The target is acetolactate synthase from Bacteroidota.

Target sequence: MKTIKQISIFLENQRGKLSDILTALKDENIEIQAASVADTIDYGILRLITSNQVKASELLSAKGHLVIINEVLAIEVESDTAAFANAIDVLTSGGCTINYLYTFHKAGKLVLIIRPSNLEKAEKVALSNGLNLIRGWE

Starting antibody Fv, numbered sequentially along each chain: VH: QVQLVESGPGRVKPSQTLSLTCTVSGDSVMSKGVLWNWIRQPAGKELEWIGRILGRLVAGYNPSLKSRVTISVDRSKNEFSLTLNSVTAADTAVYFCGRSGPGLRIDYWGQGTLVTVSS VL: AIQMTQSPSTLSASVGDRVTITCRASQDIGKTLAWYQQKPGKAPKLLIYDASKLQSGVPTRFSGSGSGTEFTLTISSLQPDDFASYYCQQILTNGTFGRGTKVEIK

Structure prediction before any mutation:
Amino acid sequence: MKTIKQISIFLENQRGKLSDILTALKDENIEIQAASVADTIDYGILRLITSNQVKASELLSAKGHLVIINEVLAIEVESDTAAFANAIDVLTSGGCTINYLYTFHKAGKLVLIIRPSNLEKAEKVALSNGLNLIRGWE
Amino acid sequence: QVQLVESGPGRVKPSQTLSLTCTVSGDSVMSKGVLWNWIRQPAGKELEWIGRILGRLVAGYNPSLKSRVTISVDRSKNEFSLTLNSVTAADTAVYFCGRSGPGLRIDYWGQGTLVTVSS
Amino acid sequence: AIQMTQSPSTLSASVGDRVTITCRASQDIGKTLAWYQQKPGKAPKLLIYDASKLQSGVPTRFSGSGSGTEFTLTISSLQPDDFASYYCQQILTNGTFGRGTKVEIK
Repeated sequence: MKTIKQISIFLENQRGKLSDILTALKDENIEIQAASVADTIDYGILRLITSNQVKASELLSAKGHLVIINEVLAIEVESDTAAFANAIDVLTSGGCTINYLYTFHKAGKLVLIIRPSNLEKAEKVALSNGLNLIRGWE
Repeated sequence: QVQLVESGPGRVKPSQTLSLTCTVSGDSVMSKGVLWNWIRQPAGKELEWIGRILGRLVAGYNPSLKSRVTISVDRSKNEFSLTLNSVTAADTAVYFCGRSGPGLRIDYWGQGTLVTVSS
Repeated sequence: AIQMTQSPSTLSASVGDRVTITCRASQDIGKTLAWYQQKPGKAPKLLIYDASKLQSGVPTRFSGSGSGTEFTLTISSLQPDDFASYYCQQILTNGTFGRGTKVEIK
């Protein structure tokens, strides 16, 4: 399955916890490649793509953070709105529901990080329609 | 002391919905940094993790069951629940609830409740 | 999805024997592995977490080792109370369990 690991960190009181997490990653030379913050009524959710997801999750868990690894799709497209829209249209026309999405730019390309409701289905739809699923970037 | 007790029907007919409740004492289902799990074990077979919930936020489902499973919390009763739709004989198992902290290992387990799916 | 291959499926041993059970992950999981003991008709009991850390109240004859993809549970001197099934669980993602190892007293 062509997915990547995403770290999800659940932040109950939001303040100060983000700085602690960033410091811990910096001290271990773990680079953040993408990040997103979502608020819910009960928790803030910090989502991270880092240079070493296993080490990051172990480190942050050992420091008492509540850390969960999720699998997500990473779709690389040209860095324009049309490429973005086409990728979304492919998934939605294929019957996929997107729970959340965030993006970042790398090396002149746009990377879409997508959590669909059905990961296996979304992977198949993406590959069948020629979307570039990636496992990492540099 | 944390205690977890599963309750629900012992028997469910095929194609119906299985509903189980875990009653928590000695802790709150809304406790910070605590996840509540459902796990099952068919007779003589391996343990299968079903899913977990953090407060009212579902923190994961087993992909093989995700289309049929819902986990929810009743804060006022200090309970969390499992709903499994469209059951078959393959869903016959002992169902356990479990507690996890940071590190996600299950450190407290209920005693389990047998659910039989049969006509 | 991360698969866990546990071996052996059944093991016969005598009291006093050194018993070794292995668990292999299909992907690197670091040290995010737990070991459980389950006796017939009972809920599982946590023995080892973070691959090698002994849970409070667990006898010191139990130990765990490994990281990455290869993990071992060792009972240094098997006791009558150790007749049980043992399960590993990867905790990095969805918490997948191994198929279990039944330890039978000879």

All structures and outcomes here are computed predictions, and none has been confirmed by experiment.

## Variant 1

The heavy-chain changes are R to E at position 52 and R to K at position 56, alongside light-chain L to M at position 92. Predicted binding is greatly reduced, so the starting antibody remains the working design. There, heavy-chain R52 lies against target I68, heavy-chain R56 forms a salt bridge with target D42, and light-chain L92 touches target K5, V54 and I69. The variant cannot be placed reliably, so its new contacts are unknown.

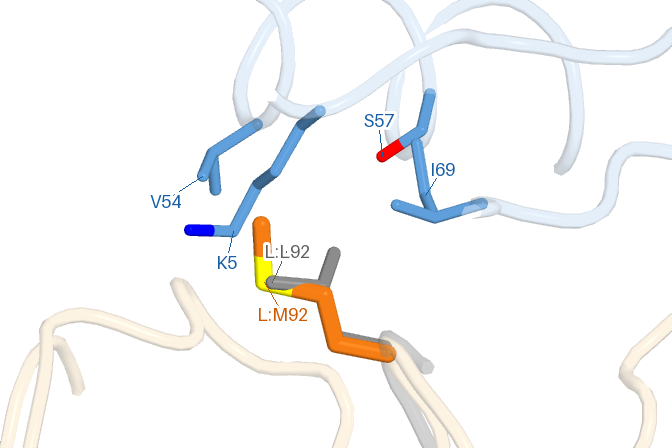
Light-chain L to M at position 92, overlaid on the earlier pose, with the old side chain gray, the new orange, and target K5, V54, S57 and I69 blue. Each close-up shows one of several predicted models, with close polar atoms joined by dashes; the description keeps to bonds found in a majority of the models.

## Variant 2

Two light-chain changes come together: T to L at position 32 and L to Y at position 92. Predicted binding is improved, and both enter the working design. Light-chain L32 adds target S57 to the existing E58 contact. Light-chain Y92 keeps target K5, V54 and I69 and reaches Q53 and S57. The larger side chains probably cover the target helix more fully, although heavy-chain L104 eases away from target I68.

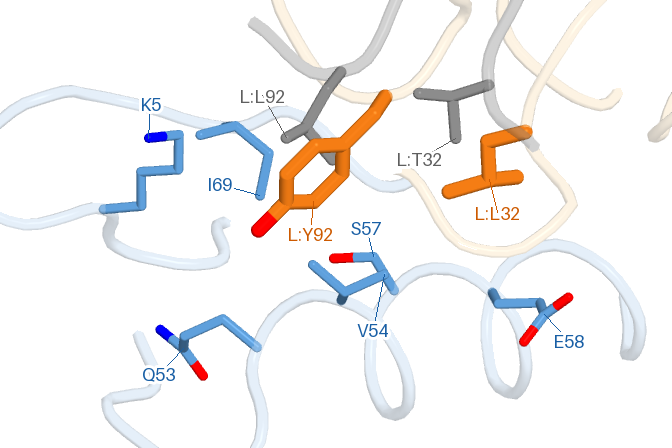
Light-chain L to Y at position 92 and T to L at position 32, with target K5, Q53, V54, S57, E58 and I69.

## Variant 3

Light-chain I to V at position 29 accompanies light-chain T to D at position 93. The pair is predicted to strengthen binding and is kept. Position 29 only grazes target V54 either way. Light-chain D93 still rests on target I69 and turns simple contact with target K5 into a salt bridge. That pairing plausibly outweighs repulsion from nearby target E71 and the loss of the hydrogen bond between light-chain Q27 and target K5.

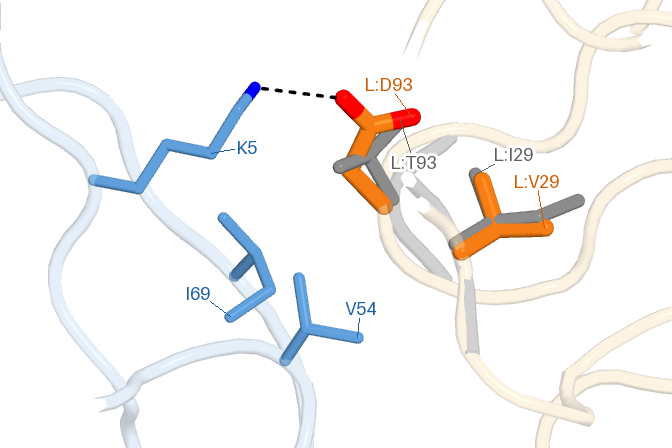
Light-chain T to D at position 93 and I to V at position 29, with target K5, V54 and I69.

## Variant 4

The heavy-chain changes are G to N at position 55 and R to Y at position 105. This variant scores below the working design and is dropped. Neither original residue steadily contacts the target. Heavy-chain N55 now brushes target D42 and Y43, Y105 finds no steady partner, and heavy-chain L57 gains target Y43. These contacts do not explain the loss.

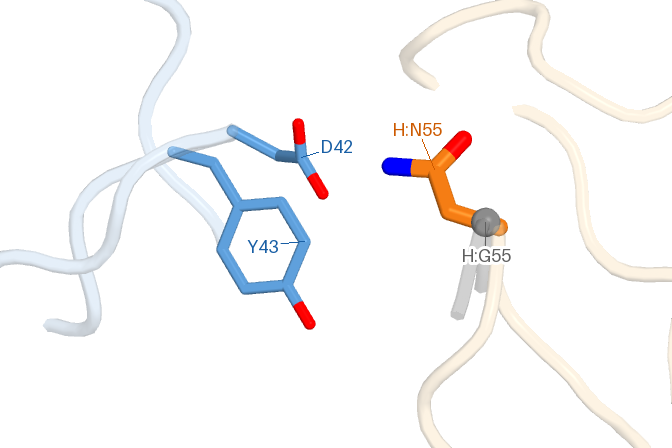
Heavy-chain G to N at position 55, with target D42 and Y43.

## Variant 5

Heavy-chain G to S at position 33 joins light-chain Y to T at position 92 and D to N at position 93. The combination is computed to be unfavorable and is set aside. Heavy-chain S33 lacks glycine's backbone hydrogen bond to target E12. The small light-chain T92 retains only target I69, while light-chain N93 trades the salt bridge to target K5 for a hydrogen bond to target E71. Lost helix coverage and lost charge pairing may both contribute.

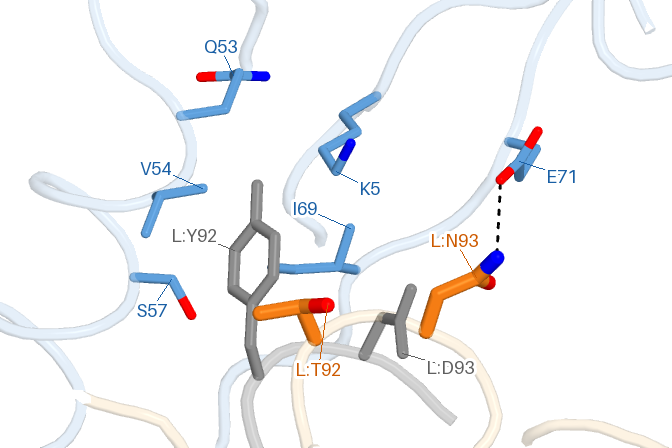
Light-chain Y to T at position 92 and D to N at position 93, with target K5, Q53, V54, S57, I69 and E71.

## Variant 6

This variant combines heavy-chain L to Q at position 54 with light-chain G to R at position 30 and Y to H at position 92. It is predicted to weaken binding sharply and is discarded. In the working design, heavy-chain L54 sits against hydrophobic target F10, Y43 and L66, while light-chain G30 skims the helix that Y92 covers. Added polarity or crowding could be responsible, but the modelled complex is too uncertain to tell.

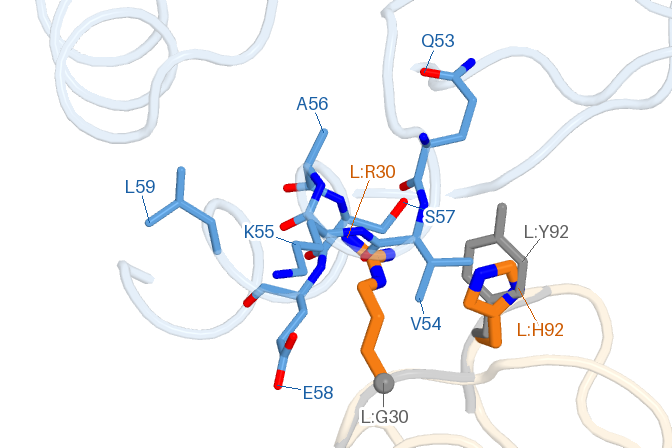
Light-chain Y to H at position 92 and G to R at position 30, overlaid on the earlier pose beside target Q53 through L59.

## Variant 7

Heavy-chain K to F at position 32 is paired with light-chain G to Y at position 30. The result scores far below the working design, and neither change is kept. Beforehand, heavy-chain K32 leans on target E12 and light-chain G30 lightly touches target V54 and E58. The rings may be hard to accommodate, though no dependable placement emerges to show it.

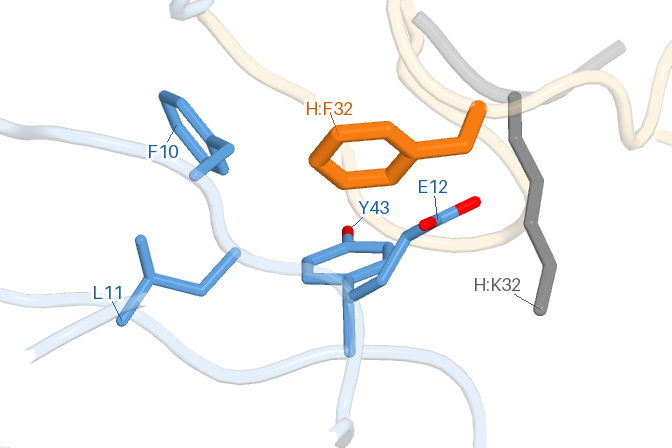
Heavy-chain K to F at position 32, with target F10, L11, E12 and Y43.

## Variant 8

The heavy-chain changes are L to I at position 57 and R to Y at position 105. Predicted binding is essentially unchanged, and the working design stands. Isoleucine contacts target F10 as leucine does, consistent with their similar size and hydrophobicity. Position 105 again has no steady partner. The hydrogen bond from heavy-chain G33 to target E12 disappears without evident cost.

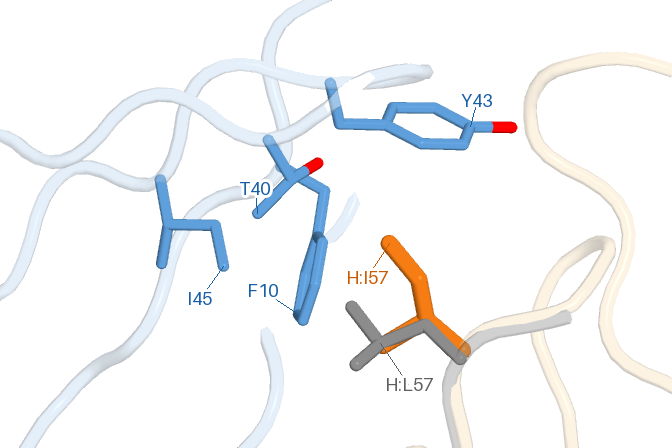
Heavy-chain L to I at position 57, with target F10, T40, Y43 and I45.

## Variant 9

Two heavy-chain leucines change: L to Q at position 35 and L to S at position 54. This is predicted to be very harmful, so both leucines stay. Heavy-chain Q35 still meets target L66, but S54 loses target Y43 and scarcely reaches F10 and L66, and the antibody shifts on the target. Serine is probably too small and polar for this patch, although glutamine may share the blame.

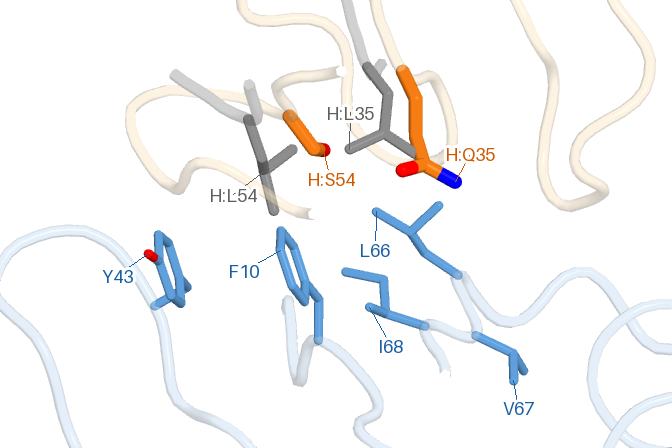
Heavy-chain L to S at position 54 and L to Q at position 35, with target F10, Y43, L66, V67 and I68.

## Variant 10

Heavy-chain L to Q at position 54 now comes with heavy-chain L to F at position 57. Predicted binding is greatly reduced, and the pair is dropped. Heavy-chain Q54 keeps leucine's neighbors, F57 extends from target F10 to Y43 and I45, and heavy-chain G33 loses its bond to target E12. Touching a surface does not mean suiting it: a polar amide may pay for shedding water there, or the added ring may crowd the loop.

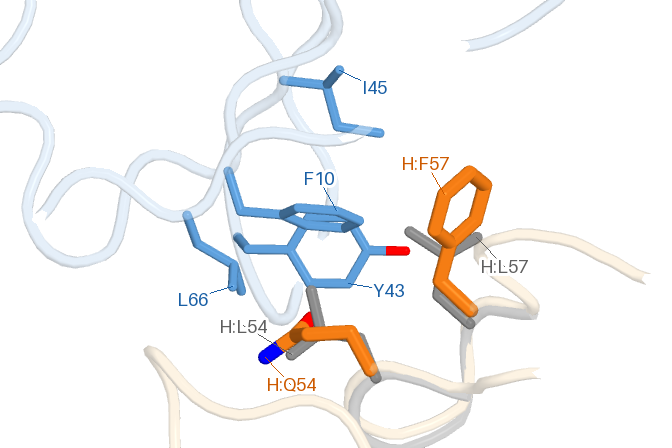
Heavy-chain L to Q at position 54 and L to F at position 57, with target F10, Y43, I45 and L66.

## Variant 11

The light-chain changes are V to T at position 29 and L to Y at position 32. They are computed to be strongly unfavorable and are not adopted. Light-chain V29 makes only glancing contact with target V54, whereas L32 fits against target S57 and E58. Tyrosine may be too bulky beside the helix, but without a trustworthy structure this remains a guess.

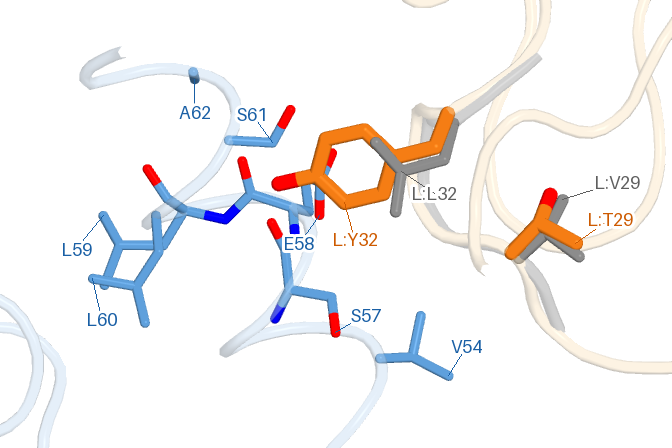
Light-chain L to Y at position 32 and V to T at position 29, overlaid on the earlier pose beside target V54 and S57 through A62.

## Variant 12

The heavy-chain changes are G to F at position 33, L to M at position 54 and L to F at position 104. Together they are predicted to weaken binding, and none is kept. Heavy-chain F33 exchanges a backbone hydrogen bond for packing against target F10, L11, E12 and L66. Heavy-chain M54 preserves leucine's partners, and F104 sits more firmly on target I68. The added contact does not account for the decline.

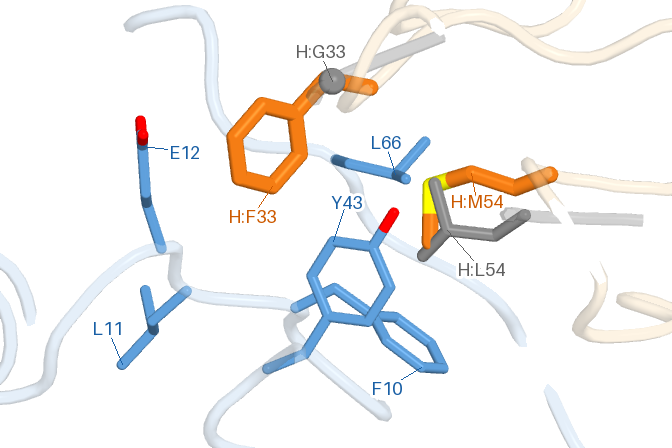
Heavy-chain G to F at position 33 and L to M at position 54, with target F10, L11, E12, Y43 and L66.

## Variant 13

Heavy-chain K to Y at position 32 accompanies heavy-chain G to L at position 101. The pair is predicted to be harmless but is not carried forward. Heavy-chain Y32 stays against target E12 and hydrogen-bonds to its backbone, perhaps offsetting the bond that heavy-chain G33 loses. A ring can therefore fit here. Heavy-chain L101 gives up glycine's faint contact with target L66.

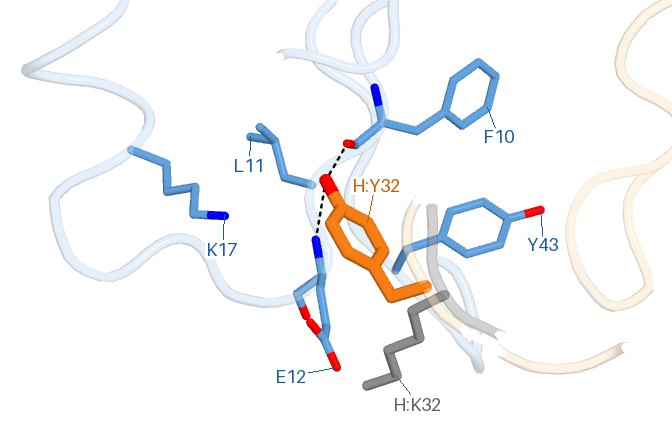
Heavy-chain K to Y at position 32, with target F10, L11, E12, K17 and Y43.

## Variant 14

Heavy-chain S to K at position 31 joins light-chain Y to L at position 92 and D to E at position 93. The variant scores about level with the working design, which is retained. Heavy-chain position 31 grazes target Y43 either way. Light-chain L92 loses target Q53 and S57, but E93 preserves the salt bridge to target K5. New hydrogen bonds, from heavy-chain G33 to target Y43 and light-chain Q27 to target K5, may compensate for the missing ring.

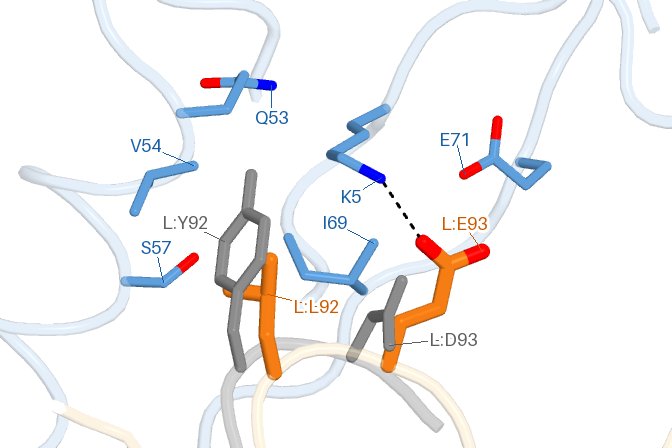
Light-chain Y to L at position 92 and D to E at position 93, with target K5, Q53, V54, S57, I69 and E71.

## Variant 15

Heavy-chain L to I at position 57 and V to P at position 58 come with light-chain N to G at position 94. Predicted binding is improved, and all three enter the working design. Heavy-chain position 57 moves from target F10 to Y43, while the other two positions lack steady contacts before and after. Since isoleucine brings no gain in variant 8, rigid proline or flexible glycine may help by adjusting loop shape.

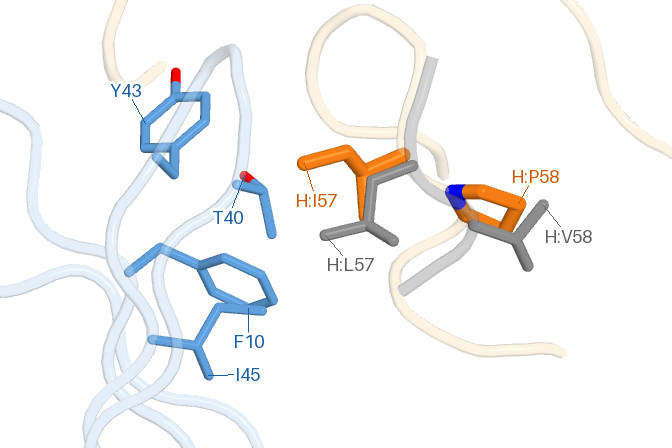
Heavy-chain L to I at position 57 and V to P at position 58, with target F10, T40, Y43 and I45.

## Variant 16

Heavy-chain G to N at position 55 and I to M at position 57 come with light-chain I to T at position 91. Predicted binding is about the same, so the working design stands. Heavy-chain M57 leaves target Y43 for F10, T40 and I45, suggesting that this patch accepts alternative hydrophobic packing. Heavy-chain N55 just reaches target D42, and light-chain position 91 still has no steady partner.

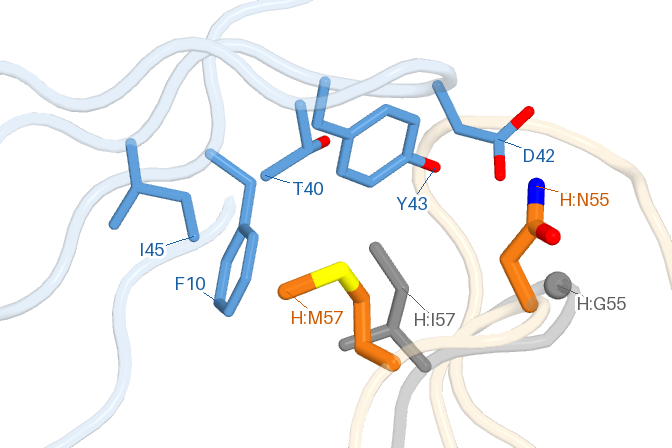
Heavy-chain I to M at position 57 and G to N at position 55, with target F10, T40, D42, Y43 and I45.

## What the predictions favor

The best design is variant 15, which scores far above the start and has a confidently predicted interface. It carries heavy-chain I57 and P58 and light-chain V29, L32, Y92, D93 and G94.

Final sequence: VH: QVQLVESGPGRVKPSQTLSLTCTVSGDSVMSKGVLWNWIRQPAGKELEWIGRILGRIPAGYNPSLKSRVTISVDRSKNEFSLTLNSVTAADTAVYFCGRSGPGLRIDYWGQGTLVTVSS VL: AIQMTQSPSTLSASVGDRVTITCRASQDVGKLLAWYQQKPGKAPKLLIYDASKLQSGVPTRFSGSGSGTEFTLTISSLQPDDFASYYCQQIYDGGTFGRGTKVEIK

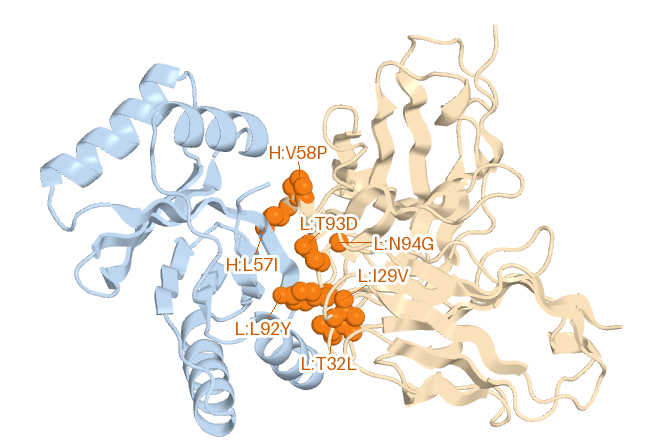
The final complex, with the target pale blue, the binder pale orange and side chains that differ from the start as orange spheres.

Because every variant combines changes, preferences at single positions are inferences. On the heavy-chain side, the predictions favor medium-sized hydrophobic residues over target F10, Y43 and L66: leucine at positions 35 and 54, and isoleucine or methionine at 57 beside P58. Heavy-chain R56 supplies a positive partner for target D42.

On the light-chain side, they favor leucine at position 32 against target S57 and E58, a large side chain such as tyrosine or leucine at 92 spanning target V54 and I69, and an acidic residue at 93 facing target K5.

They disfavor combinations that put polar residues at heavy-chain position 54, replace heavy-chain G33 or the R52 and R56 pair, add bulk at light-chain position 30 or a ring at 32, or shrink light-chain position 92 while removing the neighboring charge.